# Nanobody design against a DUF4440 domain-containing protein

The target is a DUF4440 domain-containing protein from Pseudomonadota.

Target sequence: MNARFVNSWTTGWRRVDLATVLDLIADDAIFMVAGRPPFDKAAFAAASRDANAGGGPAPTIDGRYRIDELRVLGDWAYMRNFLEIEATPPGGETIRRSGHTLTIFRKADGRWRLVRDANLVTLAH

Starting nanobody, numbered sequentially along the chain: DVQLQASGGGSVQAGGSLRLSCVASQNISIFGTLGWYRQVPGSQRERVALIYYDITYYAGSVEGRFTISRDNAKNSIYLQMNNLKPEDSAVYYCRAVYRDSYWGQGTQVTVSS

Folding the sequences together gives this model.
Amino acid sequence: MNARFVNSWTTGWRRVDLATVLDLIADDAIFMVAGRPPFDKAAFAAASRDANAGGGPAPTIDGRYRIDELRVLGDWAYMRNFLEIEATPPGGETIRRSGHTLTIFRKADGRWRLVRDANLVTLAH
Amino acid sequence: DVQLQASGGGSVQAGGSLRLSCVASQNISIFGTLGWYRQVPGSQRERVALIYYDITYYAGSVEGRFTISRDNAKNSIYLQMNNLKPEDSAVYYCRAVYRDSYWGQGTQVTVSS
């Protein structure tokens, strides 16, 4: 798994268009986010497409990540990160969130794609 | 099949406040995007505010005056509208997105000068 793939996924899709992000996701991908039922790629794409439409003003988002673990096991890999995110809505108070993520990737047809993503990011103190 | 019921509209004078509510027929925690839109007769429906996986977005015209929120326990989405202006007069619609987009029927907001 090359550094360009890891970097594209970890830098946040705000700096990469939605089509590029979706190409990094397997068709059978499952996302898990605290407080939500698991959801699939189609649901992720629909919600993300709506959020990216319209080019209106967006919250200020500042994010940092630390890769704590990356292991490649044949055609499978997993990555464990720690994320710190600050989002400031226009005219609103800054909301801070942090937590760990675990992402599983699969290589198929010479390409690595996200298959499972567990996101434990919650409100920071 | 998801049903959304918007309410809380009404008439107020400029500078006033209103709180819109939208109740969903099922658990709103499944939706990746929840939002409020508005439409004035003769114009296209425009985005007012949305929540995308706990990140909020607002139209520039409502910045600092409106606040979108959710209450999962009540299956409800809210729009707190403060310092209302005549140009805020419109029919307001709530929206929820999973794989498909679902819309409420709308609630009228009228702000008089």
């Amino acid at each position: 798994m090359n550094a360009r793939f890891v970097n594209s996924w970890t830098t946040g899709w705000r700096r990469v268009d939605l089509a590029t992000v979706l190409d990094l996701i397997a068709d059978d991908a499952i996302f898990m986010v605290a407080g939500r039922p698991p959801f699939d790629k189609a649901a992720f794409a629909a919600a993300s497409r709506d959020a990216n439409a319209g080019g209106g003003p967006a919250p200020t988002i500042d994010g940092r990540y630390r890769i704590d673990e990356l292991r490649v096991l044949g055609d499978w890999a997993y990555m464990r990160n720690f994320l710190e995110i600050e989002a400031t809505p226009p005219g609103g108070e800054t909301i801070r969130r942090s937590g760990h993520t675990l992402t599983i990737f699969r290589k198929a047809d010479g390409r690595w794609r996200l298959v499972r993503d567990a996101n434990l990011v919650t409100l920071a103190h | 099949d998801v049903q959304l019921q918007a309410s809380g509209g009404g008439s107020v004078q400029a500078g006033g406040s209103l709180r819109l509510s939208c109740v969903a027929s099922q658990n709103i925690s499944i939706f990746g995007t929840l939002g409020w839109y508005r439409q004035v007769p003769g114009s296209q429906r425009e985005r007012v505010a949305l929540i995308y996986y706990d990140i909020t977005y607002y139209a520039g015209s409502v910045e600092g005056r409106f606040t979108i929120s959710r209450d999962n326990a009540k299956n409800s989405i809210y729009l707190q509208m403060n310092n209302l202006k005549p140009e805020d007069s419109a029919v307001y619609y709530c929206r929820a997105v999973y794989r498909d987009s679902y819309w409420g029927q709308g609630t009228q907001v009228t702000v008089s000068s």

All structures and binding outcomes here come from calculation, not experiment.

## Step 1: T56P

T56, in the binder's CDR2, only grazes target P59 and P89. With T56P, predicted affinity is higher, and this design becomes the template for further substitutions. The proline rests against target P89 and I95. Its ring probably suits these nonpolar neighbors and may also stiffen the loop.

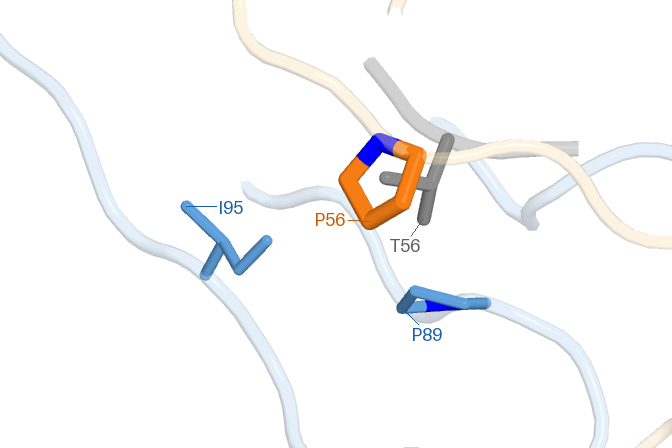
T56P beside target P89 and I95, with the old side chain gray, the new one orange and target residues blue. Only one of the repeated predictions is pictured each time, with dashes for its possible hydrogen bonds; some don't hold up in repeat predictions, and the text doesn't count them.

## Step 2: I30N

I30 in CDR1 lies against target P37. I30N is predicted to be tolerated, without gain, and the template stays. Asparagine makes the same contact, so a hydrophobic side chain seems unnecessary here.

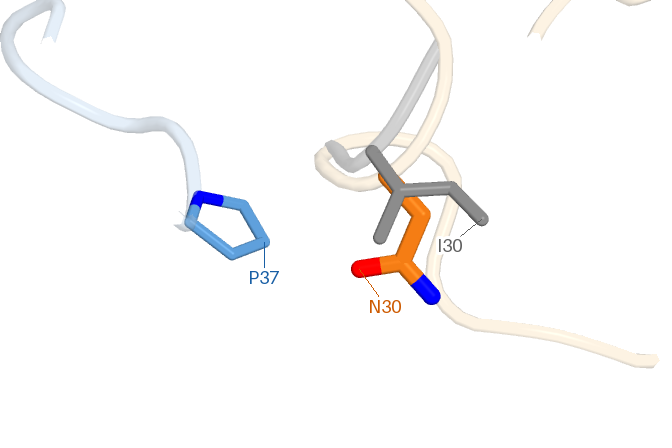
I30N next to target P37.

## Step 3: R99Q

R99 in CDR3 forms a salt bridge with target D40 and leans on the helix at A42 and A43. R99Q is strongly disfavored by the calculation and is dropped. Glutamine keeps only a hydrogen bond to D40, while binder T33 loses target A47 and binder Y53 loses target F39. In this template, the arginine's charge and reach probably help seat the neighboring loops.

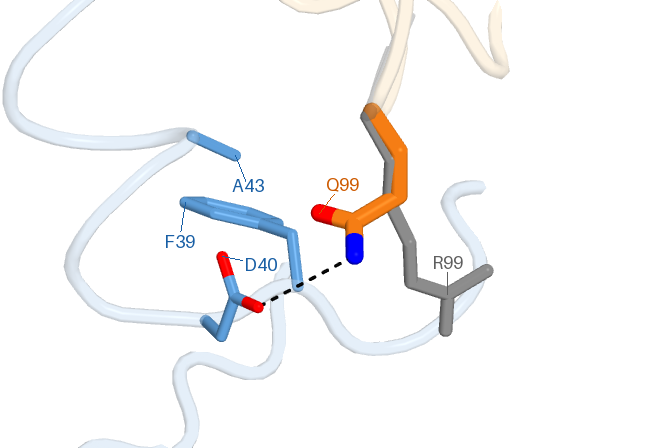
R99Q with target F39, D40 and A43, the old binder overlaid on the new pose.

## Step 4: G32L/I55L/R99Q

G32 in CDR1 brushes target R36 and A47, I55 in CDR2 contacts target P59 and A87, and R99 pairs with target D40. The triple substitution ranks better and becomes the template.

The pose shifts. L32 meets target F39, A43 and A47, L55 adds target I61, and Q99 makes only faint contact. Binder Y58 gains a backbone hydrogen bond with target P57. The added hydrophobic contact may outweigh the lost salt bridge, but neither leucine is tested alone, so the credit cannot be divided.

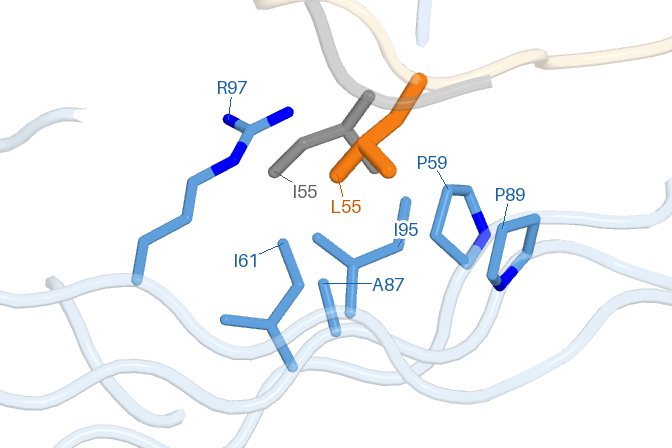
I55L among target P59, I61, A87, P89, I95 and R97.

## Step 5: D54G

D54 in CDR2 makes a salt bridge with target R36. The D54G variant is predicted to bind more weakly and is not kept. Glycine is left with a glancing contact to target R97. Losing an acid near two arginines is the likely cost in this template.

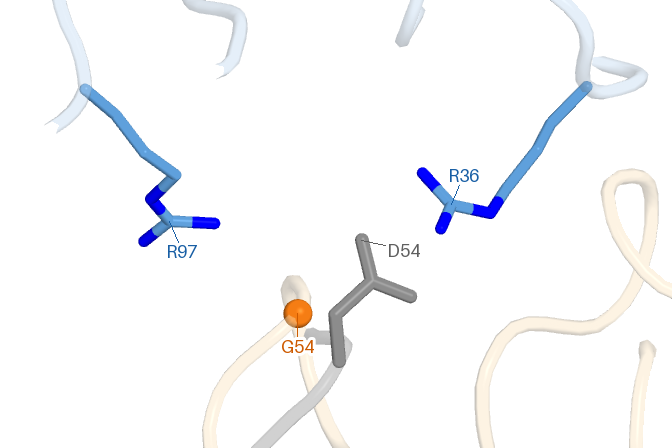
D54G with target R36 and R97.

## Step 6: L50R/Y52L/Q99G

In CDR2, L50 covers target D50 and A51, while Y52 lies along target A47, S48 and A51 and hydrogen bonds to S48. Q99 in CDR3 skims target F39, D40 and A43. Predicted affinity is far lower for the combination, which is discarded.

The model cannot place this binder reliably, so there are no new contacts to interpret. Disrupted packing against the target helix is plausible, but no single substitution can be blamed.

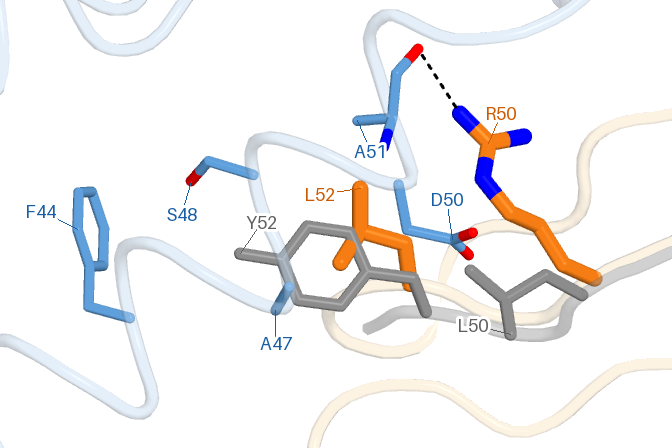
L50R and Y52L with target F44, A47, S48, D50 and A51.

## Step 7: P56I

Binder P56 sits against target P89. P56I ranks worse, so proline stays. Isoleucine still reaches P89, but binder D54 loses its salt bridge to target R36, and binder Y52 and L55 lose packing against target S48 and A87, respectively. Since proline outranks both threonine and isoleucine, its hold on the loop's shape may matter more than hydrophobicity.

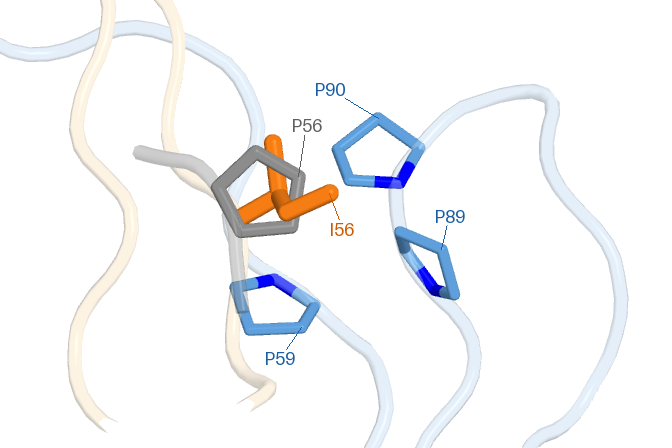
P56I near target P59, P89 and P90.

## Step 8: Y58F

Y58 in CDR2 contacts target P57 and P90 and shares a backbone hydrogen bond with P57. Y58F leaves predicted affinity about level, and the template is unchanged. Phenylalanine retains all these contacts, suggesting that the hydroxyl adds little.

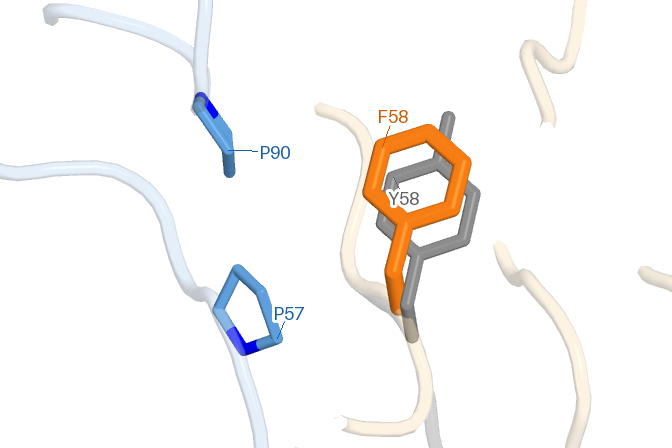
Y58F beside target P57 and P90.

## Step 9: Y53F

Y53 in CDR2 now lies against target V33. Y53F is predicted to be advantageous and enters the template. The ring contacts target F39 instead, and binder framework residue R47 gains a hydrogen bond to the backbone of target A51. Without its hydroxyl, the ring probably settles more easily into these nonpolar surroundings.

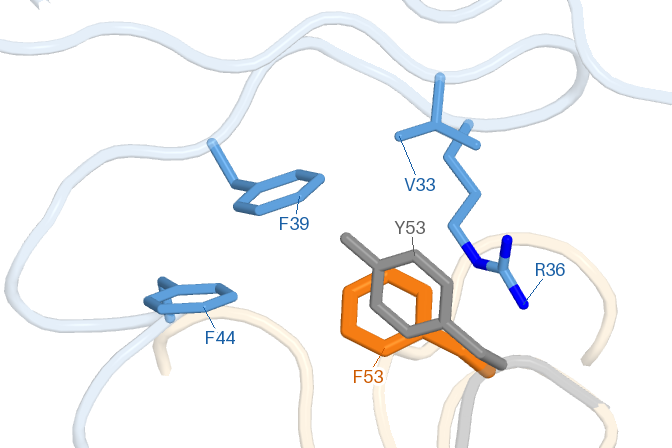
Y53F with target V33, R36, F39 and F44.

## Step 10: Y58Q

Binder Y58 still engages target P57 and P90. Y58Q is predicted to be severely damaging and is set aside. Glutamine scarcely reaches either proline, and the backbone hydrogen bond disappears. Binder L55 and E63 also lose target P59 and P57, respectively. With phenylalanine tolerated, the likely requirement is an aromatic ring, whose flat face stacks well on proline.

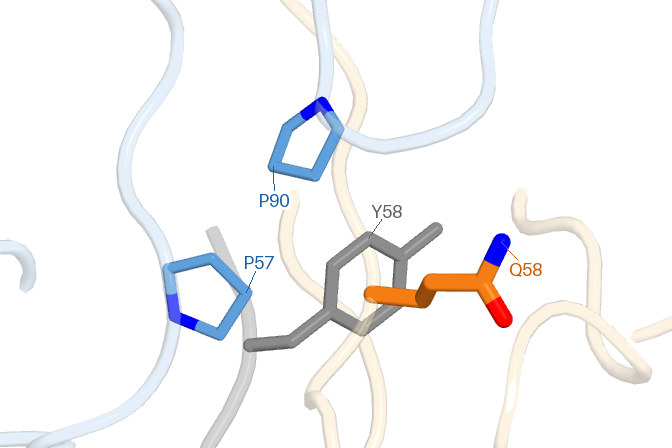
Y58Q beside target P57 and P90.

## Step 11: I30N/D54G/D100G

Binder I30 touches target P37, D54 now bridges target R36 and R97, and D100 in CDR3 has no lasting target contact. Together the substitutions rank about the same as the template, which is retained.

N30 keeps P37, G54 forms no salt bridge, and G100 stays clear of the target. Binder T33 and Y37 gain hydrogen bonds to target D50, while binder Y58 loses its proline packing. The new bonds may offset the losses, so the cost of D54G appears to depend on context.

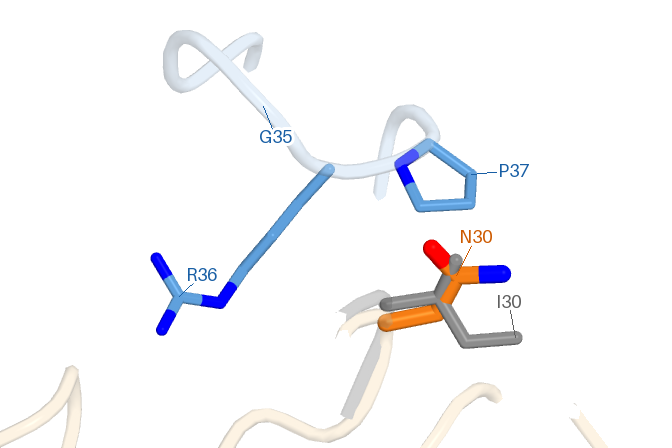
I30N with target G35, R36 and P37.

## Step 12: S29T

S29 in CDR1 lightly contacts target G35 and R36. S29T is neutral in the calculation and is not adopted. T29 makes a backbone hydrogen bond to R36, but serine does so in other models too, so the extra methyl group probably adds little.

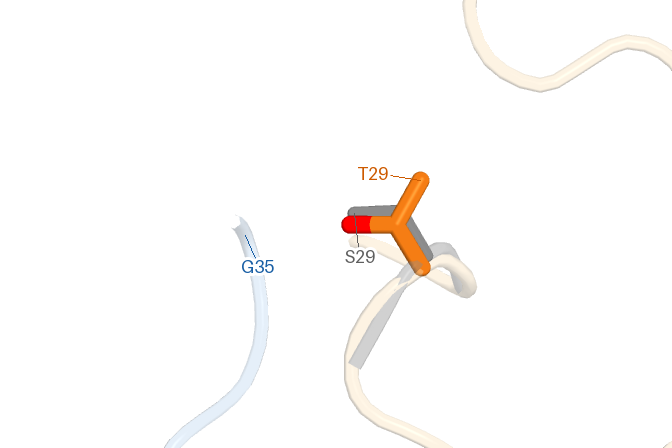
S29T near target G35.

## Step 13: F53V

Binder F53 rests on target F39. With F53V, predicted affinity is lower, and phenylalanine stays. V53 makes a backbone hydrogen bond to target R97 but misses F39, and binder Y58 loses its hold on target P57 and P90. Valine is probably too short to fill the space the ring occupies.

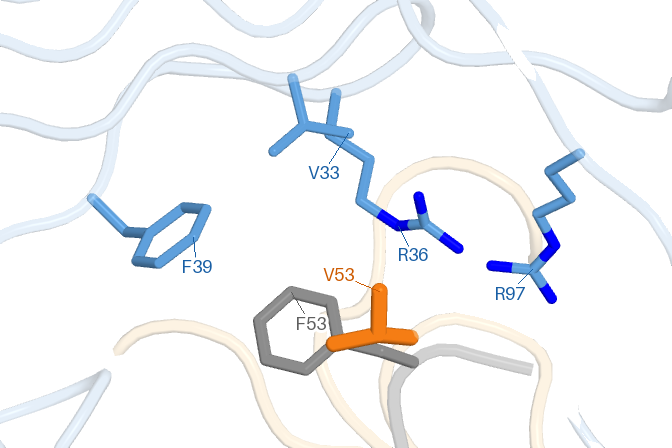
F53V with target V33, R36, F39 and R97.

## Step 14: L55F

Binder L55 nestles among target P59, I61 and A87. L55F is disfavored by the calculation, so leucine remains. The ring contacts target I85, A87 and R97, leaving P59 and I61, and binder Y58 again parts from target P57 and P90. The bulkier side chain seems to displace this end of CDR2, which new CDR1 hydrogen bonds do not make up for.

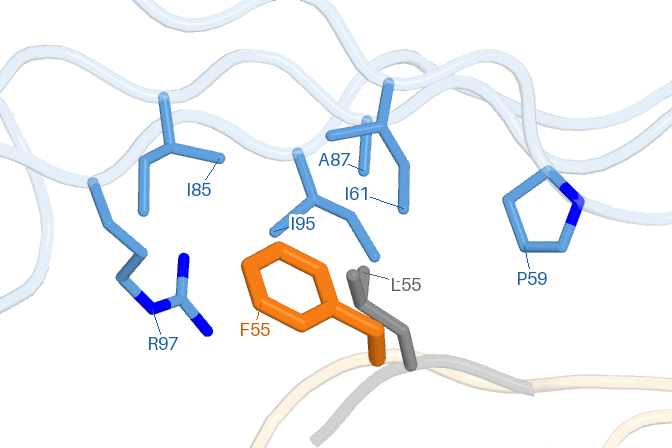
L55F among target P59, I61, I85, A87, I95 and R97.

## Step 15: R95N

R95 in CDR3 forms a salt bridge with target D50. R95N is predicted to bind about as tightly, and the template stands. Asparagine has no persistent target contact, but binder Y37 gains a hydrogen bond to D50 and binder T33 gains one to the backbone of target A47. These may compensate for the missing charge pair.

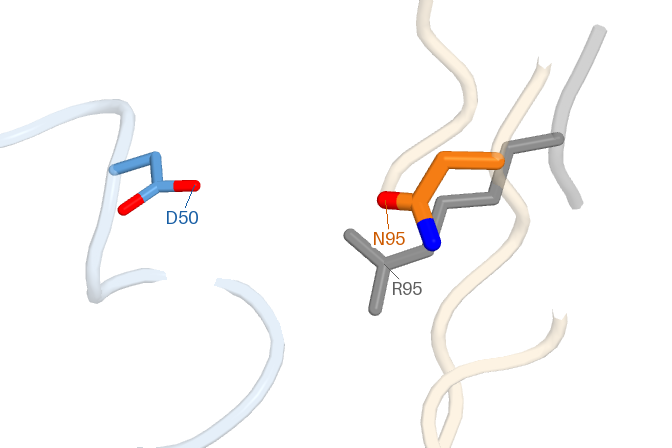
R95N with target D50.

## Step 16: F31A

F31 in CDR1 hydrogen bonds to target R36 through its backbone. F31A is favored by the calculation and is kept. Alanine preserves that bond. Binder I30 gains contact with target R36, binder Y37 bonds to target D50 and binder Q99 to the backbone of target D40, while binder Y98 lets go of target P37, P38 and F39. Removing the ring may let the loops resettle, though the contacts do not clearly explain the gain.

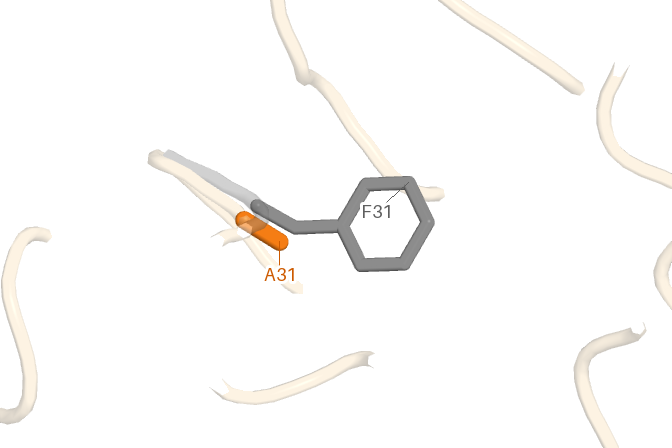
F31A, with no target residue close enough to be drawn.

## Final design and what the target favors

The best design carries F31A/G32L/Y53F/I55L/T56P/R99Q. It is predicted to bind far more tightly than the starting nanobody, and its interface is modelled with confidence.

Final sequence: DVQLQASGGGSVQAGGSLRLSCVASQNISIALTLGWYRQVPGSQRERVALIYFDLPYYAGSVEGRFTISRDNAKNSIYLQMNNLKPEDSAVYYCRAVYQDSYWGQGTQVTVSS

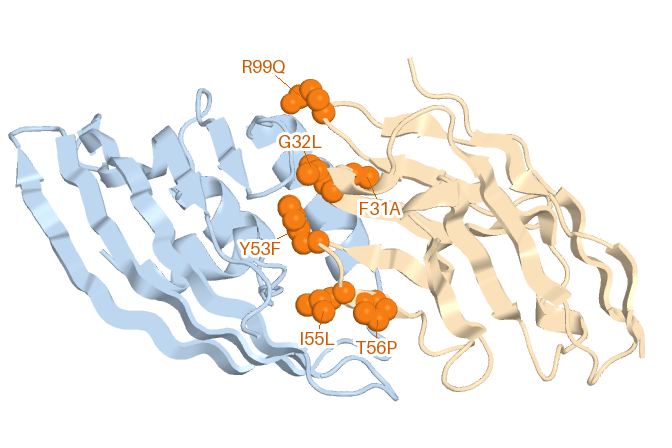
The final complex, with the target pale blue, the binder pale orange and side chains that differ from the start as orange spheres.

The predictions favor a largely nonpolar CDR2 fitted to the target's prolines and hydrophobic patches. They prefer phenylalanine at binder 53 against target F39, an aliphatic residue such as leucine at 55 against target P59 and A87, proline at 56 against target P89, and tyrosine or phenylalanine at 58 against target P57 and P90. Binder L32, L50 and Y52 cover the target helix from A43 to A51, although their separate contributions are untested. Alanine is preferred to phenylalanine at binder 31, which binds through its backbone in the models.

Charge pairs depend more on context. An acid at binder 54 facing target R36 is worth keeping, while R95 can become asparagine at little predicted cost. R99Q succeeds only alongside G32L/I55L. Binder positions 29 and 30 accept the polar replacements tried.

The calculations argue against valine at binder 53, phenylalanine at 55, isoleucine at 56, glutamine at 58 and the L50R/Y52L/Q99G combination. Several of these also cost contacts at neighboring positions, so the predictions favor side chains that preserve the fit of CDR2 as a whole.